The target is a DUF6922 domain-containing protein from the Patescibacteria group.

Target sequence: MQQKKIPQKLQSVLWSSGVRKLNSERDKNYIIHQILSYGGLDEILWLFEKYGASQIIKTFTTTAFKDYRKARFYFVKNILLNLEDRDMSELLYVKNIPRDIRP

Starting nanobody, numbered sequentially along the chain: EVQLLESGGGEVQPGGSLRLSCAASGFPFGDYAMHWYRQAPGKQREWVSVIFLISLTFYASSVKGRFTISRDNAKNTLYLQMSSLRAEDTAVYYCAKRSVDPDDLDYSMYWGQGTLVTVKP

Modelled complex:
């Protein structure tokens, strides 16, 4: 019990590596962004309990990660993290979503 | 050290209202989601509500529309406004903060001492 382990139930959101190989301190930027972008309520609750809002906001605002859907980015920014007044470029965070039927 | 102290419980008639308070200390209160749980006599403790940083909230279906969770981060205080109370709401109510122990792969909880709410028949 010496390592900073990640609950196995988070594996469905943390798909880039097996959760037993992840370390909560070393891999915190990946874990934070992955859960902010894809996590449900339980995963987001774990994230807040593990890191606190201050660390989550620090990572979200200072280490951009271009993998968010537009609606999810604004939910995270304005509702979850209460950063409505923060000037942030969505171009650094929001990915384009391909359309299957586009010409 | 995390400390949570609930207050505001008491006896109330069906249909009545109460407001519970939880004074928190020992952690940066505004950084964490906060919960209410309750435990009726002889029952397991059950989740009631959660509030994120300011205003994002979720409720158990049994209390939705009747209870309102809120917080005052400047006062490090969590609230539960209860209305339309029913006999089945009789329980000890707990303020709670989930904790992630580095050695614990599942969540654990910090609990207050609880405050008793009795809805008289």
């Amino acid at each position: 019990m010496q390592q900073k382990k990640i609950p196995q139930k988070l594996q469905s959101v943390l798909w880039s590596s097996g959760v037993r190989k992840l370390n909560s301190e070393r891999d915190k930027n990946y874990i934070i962004h992955q859960i902010l972008s894809y996590g449900g309520l339980d995963e987001i609750l774990w994230l807040f309990e593990k890191y606190g809002a201050s660390q989550i906001i620090k990572t979200f605002t200072t280490t951009a990660f271009k993998d968010y859907r537009k609606a999810r980015f604004y939910f995270v920014k304005n509702i979850l993290l209460n950063l409505e007044d923060r000037d942030m470029s969505e171009l650094l965070y929001v990915k384009n979503i391909p359309r299957d039927i586009r010409p | 050290e995390v400390q949570l102290l609930e207050s505001g419980g008491g006896e109330v008639q069906p249909g009545g209202s109460l407001r519970l308070s939880c004074a928190a200390s020992g952690f940066p209160f505004g950084d964490y989601a906060m919960h209410w749980y309750r435990q009726a006599p002889g029952k397991q403790r059950e989740w009631v509500s959660v509030i994120f940083l300011i205003s994002l909230t979720f409720y158990a279906s049994s209390v939705k529309g009747r209870f309102t969770i809120s917080r005052d981060n400047a006062k490090n205080t969590l609230y539960l406004q209860m209305s339309s109370l029913r006999a089945e709401d009789t329980a000890v109510y707990y303020c709670a903060k989930r904790s992630v122990d580095p050695d614990d792969l599942d969540y654990s909880m910090y609990w207050g001492q609880g405050t008793l709410v009795t809805v008289k028949p």

All structures and binding outcomes described here are computed predictions, and none comes from an assay.

The first step makes the substitution Ile54Ser in the nanobody's CDR2, and predicted binding is essentially unchanged. Isoleucine rests against target Asn82, whereas the shorter serine hardly reaches it, so this contact appears to contribute little. The starting design remains the parent sequence, against which the next variant is judged.

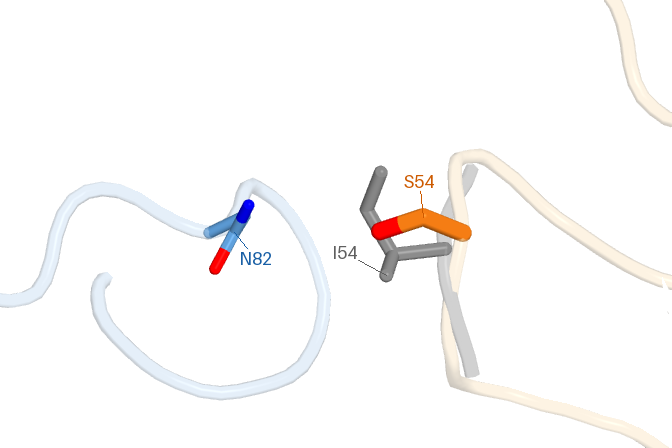
Ile54Ser beside target Asn82, with the old side chain in gray, the new one in orange and the target in blue. Here and below, any dashes link polar atoms that lie close in one sampled model; the text follows the consensus of the predictions, so the two can differ.

Phe58Leu/Arg98Tyr gives a large predicted loss and is set aside. In the parent sequence, Phe58 in CDR2 lies against target Leu41, and Arg98 in CDR3 against target Glu49. The variant cannot be placed reliably on the target, so the cause could be the missing aromatic ring at 58, the missing positive charge at 98, or both.

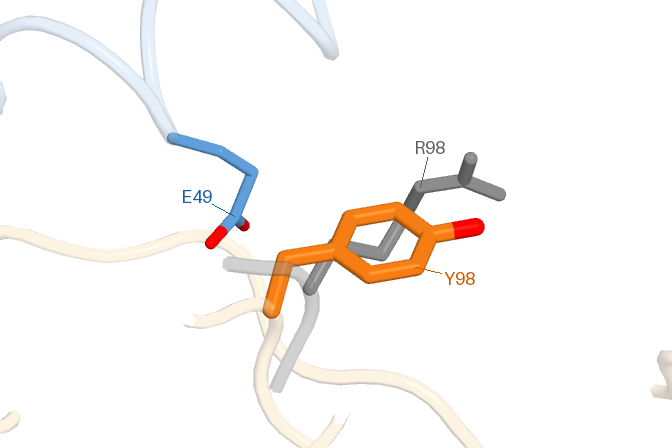
Arg98Tyr with target Glu49.

Ala33Thr, in CDR1, is favored by the calculation. Alanine only grazes target Leu45 and Glu49, while threonine packs against target Phe48. The larger, branched side chain probably fills space beside this helix well enough to offset a lost contact between binder His35 and target Leu45. Thr33 enters the parent sequence.

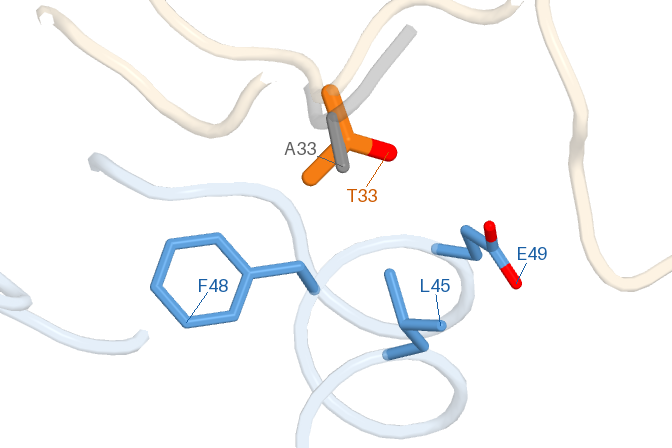
Ala33Thr with target Leu45, Phe48 and Glu49.

With Asp31Tyr, also in CDR1, predicted binding is much weaker. Asp31 sits against target Ala53, shares a backbone hydrogen bond with it, and also hydrogen-bonds to target Ser54. A bulky ring may not fit this close polar junction, although the variant yields no dependable model to confirm that. Asp31 stays.

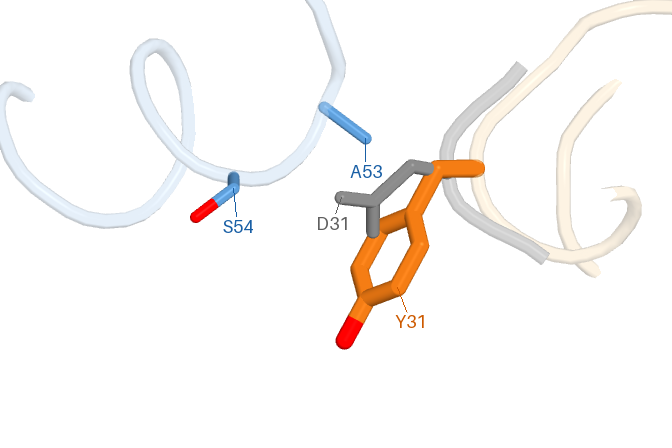
Asp31Tyr with target Ala53 and Ser54.

The next step, Ile54Gly/Arg98Met, produces a predicted loss. Glycine gives up the contact with target Asn82. Methionine lies against target Leu45 and Glu49 but cannot form the salt bridge that Arg98 now makes with Glu49. Binder Lys97 pairs with that glutamate instead, and binder Tyr32 and Thr33 gain packing, apparently without compensating. Either substitution could be responsible, and neither is kept.

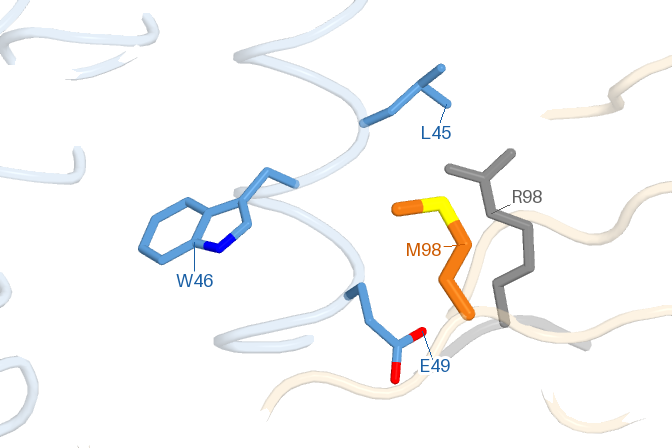
Arg98Met with target Leu45, Trp46 and Glu49.

Pro102Asp, in CDR3, brings a predicted gain. Proline merely brushes target Gln3, Lys4 and Lys50. Aspartate packs against Lys4 and forms a salt bridge with Lys50, suggesting that a negative charge suits this basic patch. Binder Thr33 also gains contact with target Leu45. The parent sequence now carries Thr33 and Asp102.

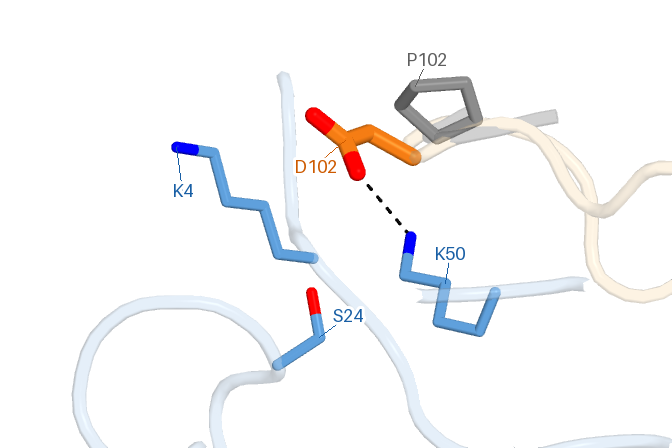
Pro102Asp with target Lys4, Ser24 and Lys50.

Asp31Val/Ile54Ser is strongly disfavored by the calculation and is dropped. No reliable arrangement of the complex emerges. Since Ile54Ser made little difference earlier, suspicion falls on Val31, whose nonpolar side chain cannot hydrogen-bond to target Ser54 as aspartate can. The valine is not tested alone, however.

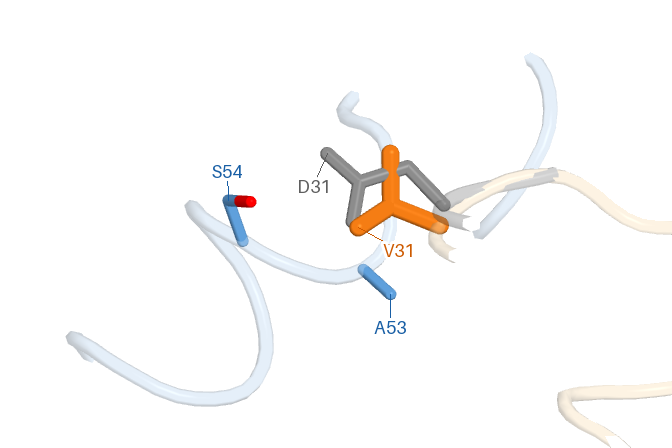
Asp31Val with target Ala53 and Ser54.

Leu53Pro/Val100Pro leaves predicted binding about where it was. Each proline covers the same surface as its predecessor: target Phe48 and Ala53 for position 53, and target Trp46, Glu49 and Lys50 for position 100. Pro100 loses valine's backbone hydrogen bond with Glu49, while CDR1 gains some contacts and sheds others. These exchanges may cancel, and the parent sequence is retained.

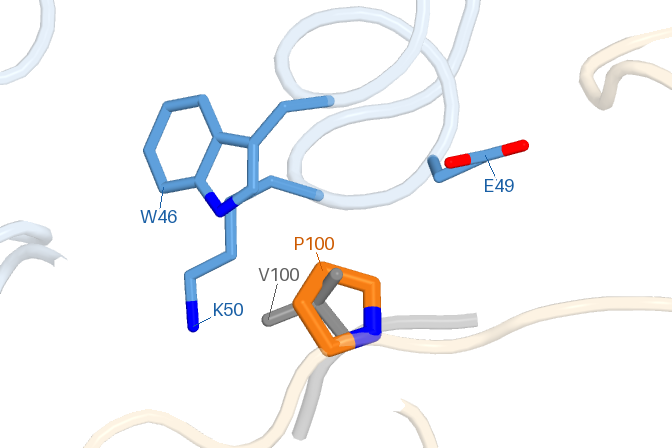
Val100Pro with target Trp46, Glu49 and Lys50.

Arg98Ser causes a large predicted loss. Serine hydrogen-bonds to target Glu49, but arginine's packing and salt bridge disappear, as does a hydrogen bond from binder His35 to the same glutamate. A small neutral donor seems a poor replacement for a long, positive side chain here, so Arg98 stays.

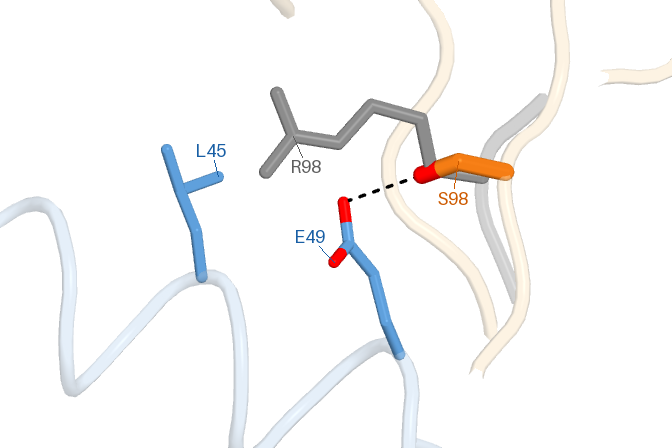
Arg98Ser with target Leu45 and Glu49.

Ile54Ser, now made alongside Thr33 and Asp102, is neutral in the calculation. Once again, packing against target Asn82 dwindles to a marginal touch at no evident cost. The parent sequence is unchanged.

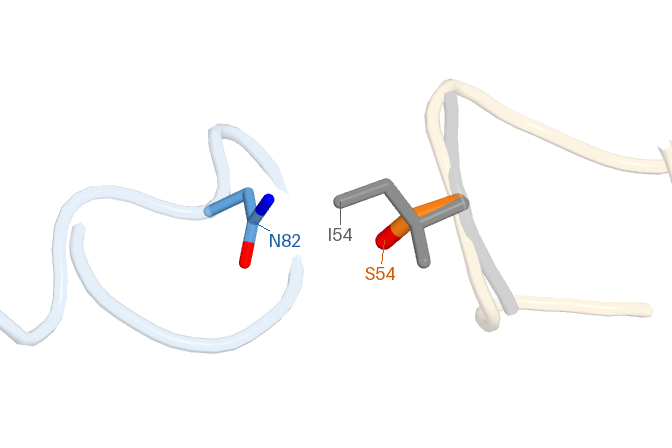
Ile54Ser with target Asn82.

Predicted binding is weaker with Tyr32Arg, which is not kept. The tyrosine lies against target Gly52, where the lack of a side chain plausibly lets a flat ring approach the backbone. Arginine only skims target Phe48, Glu49, Gly52 and Ala53. Binder Asp31 gains hydrogen bonds to the target backbone, but binder His35, Val100 and Asp102 lose contacts with target Glu49, Lys50 and Lys4, respectively.

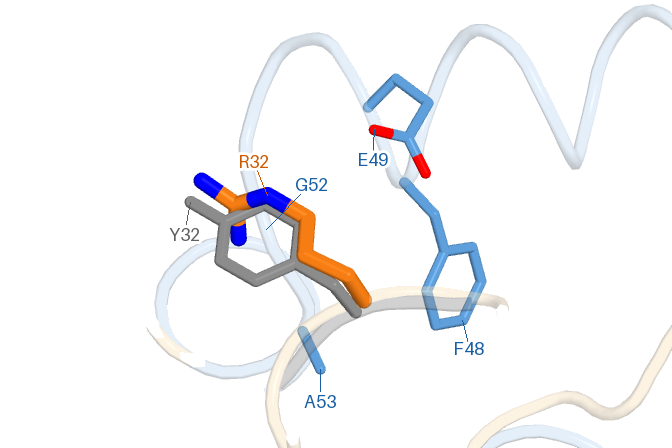
Tyr32Arg with target Phe48, Glu49, Gly52 and Ala53.

The calculation disfavors Asp31Ser. Serine preserves the backbone hydrogen bond with target Ala53 but loses the packing on Ala53 and Ser54 and the hydrogen bond to the latter. Binder Asp102 also slips off target Lys4. The penalty is milder than with tyrosine, suggesting that a small polar residue fits here without doing all of aspartate's work. Asp31 is retained.

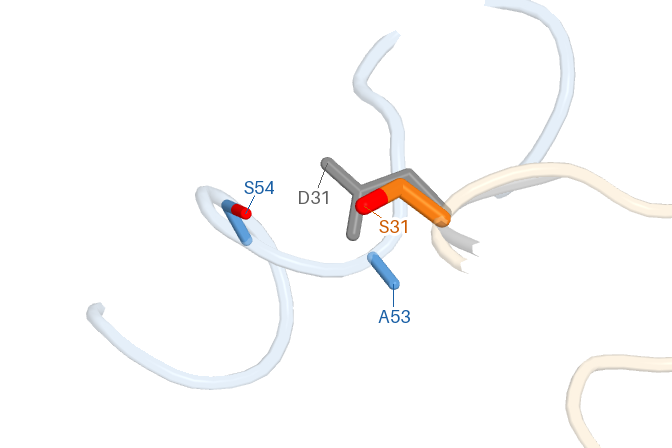
Asp31Ser with target Ala53 and Ser54.

With Leu53Pro/Ile54Ser, predicted binding is stronger. Pro53 keeps leucine's contacts with target Phe48 and Ala53, while binder Ser54 trades isoleucine's contact with target Asn82 for hydrogen bonds to the backbone of target Ile79 and Leu80. In CDR1, Tyr32 reaches target Glu49, and Asp31 exchanges packing on target Ala53 for a hydrogen bond to the backbone of target Ser54. Serine alone was neutral, as was Pro53 paired with Pro100, so the benefit may depend on the combination, perhaps because proline restrains the loop in a shape that suits a small neighbor. Both substitutions join the parent sequence.

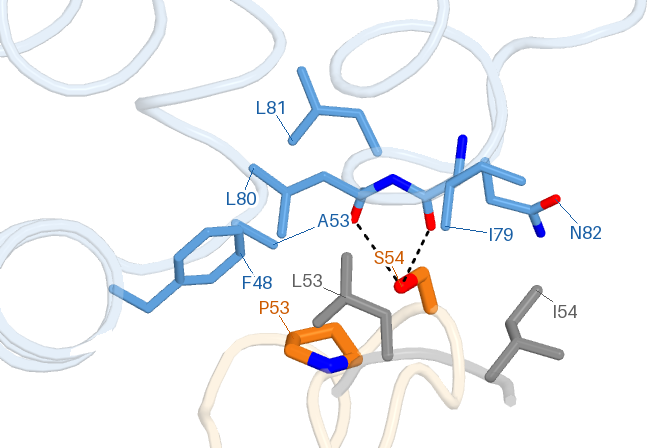
Leu53Pro/Ile54Ser with target Phe48, Ala53 and Ile79 through Asn82.

Leu56Thr/Asp102Glu results in a predicted loss. Leucine's hydrophobic contacts with target Phe75 and Ile79 give way to a threonine hydrogen bond with the Ile79 backbone. The longer acid at 102 forms its salt bridge with target Lys4 instead of Lys50. Reduced nonpolar burial or the change of partner could explain the result, and neither substitution is carried forward.

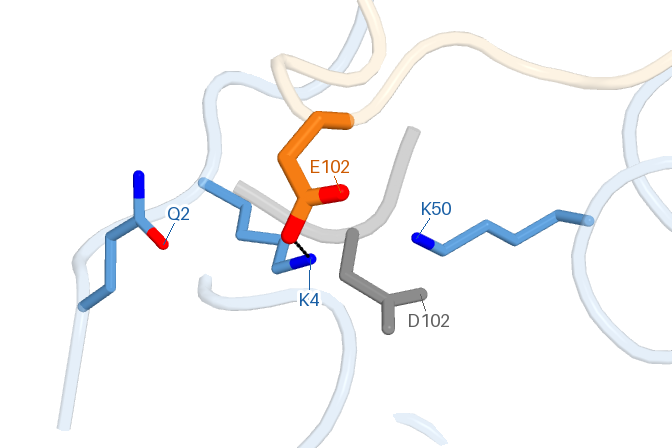
Asp102Glu with target Gln2, Lys4 and Lys50.

Ser54Ala makes no appreciable difference to predicted binding. Alanine gives up the hydrogen bonds to target Ile79 and Leu80 and settles against target Asn82. Elsewhere, binder Thr33 gains a hydrogen bond to target Glu49, and binder Leu105 meets target Lys5. The serine's hydrogen bonds thus seem replaceable, and are unlikely to be the whole reason for the earlier gain. The parent sequence keeps serine.

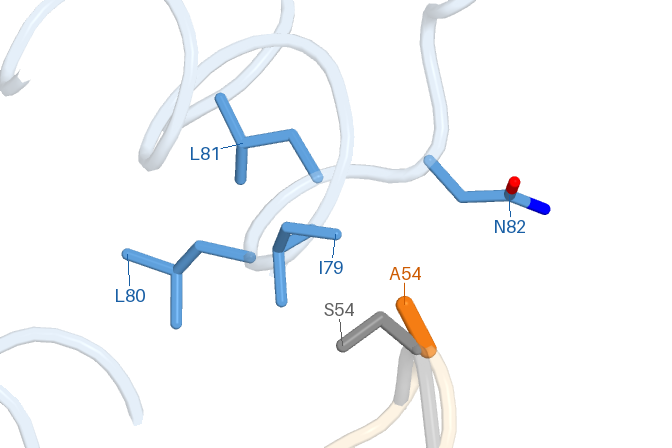
Ser54Ala with target Ile79, Leu80, Leu81 and Asn82.

Tyr107Trp, in CDR3, is neither favored nor disfavored by the calculation. Tyrosine packs against target Trp46 and Glu49, whereas tryptophan makes only glancing contact with target Lys9 and Glu49. The contacts do not explain why this costs so little. Tyr107 remains.

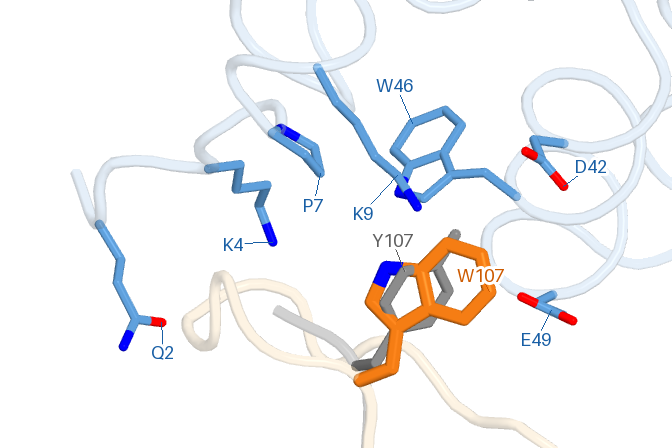
Tyr107Trp with target residues including Lys9, Trp46 and Glu49.

The best design in the series carries Ala33Thr/Leu53Pro/Ile54Ser/Pro102Asp. Its predicted binding is much stronger than that of the starting nanobody, and its interface is modelled with confidence.

Final sequence: EVQLLESGGGEVQPGGSLRLSCAASGFPFGDYTMHWYRQAPGKQREWVSVIFPSSLTFYASSVKGRFTISRDNAKNTLYLQMSSLRAEDTAVYYCAKRSVDDDDLDYSMYWGQGTLVTVKP

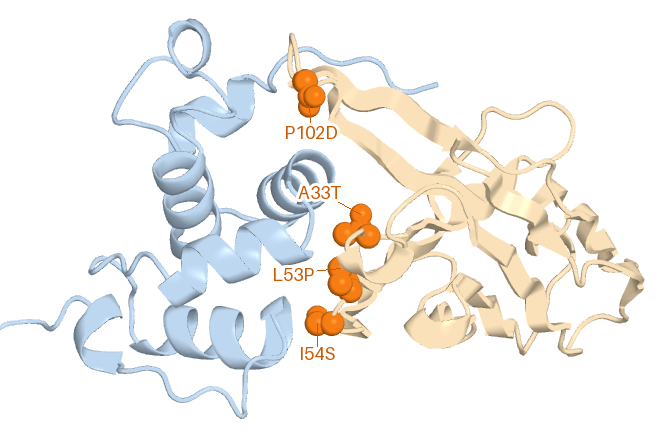
The final complex, with the target in pale blue, the binder in pale orange and the side chains that differ from the start as orange spheres.

The predictions favor a binder that covers the target's hydrophobic helical surface and complements the charges beside it. Binder Phe52 lies across target Leu41, Ile44, Leu45, Phe48 and Leu80, supported by Thr33, Val50, Pro53 and Phe58, while binder Leu56 covers target Phe75 and Ile79. Phe52 and Val50 are never varied, so their roles rest on the model alone. Threonine is preferred to alanine at 33, and proline at 53 does well with a small residue, serine or alanine, at 54.

Around this core, the calculation favors aspartate at 31 for target Ala53 and Ser54, tyrosine at 32 over target Gly52, arginine at 98 against target Glu49, and aspartate at 102 near target Lys50. Positions 100 and 107 appear more tolerant. The predictions argue against replacing Asp31, especially with a bulky or nonpolar residue, removing the charge at 98, or exchanging the ring at 32 for arginine. Smaller side chains at 56 and 58 also deserve caution, although that evidence comes only from paired substitutions.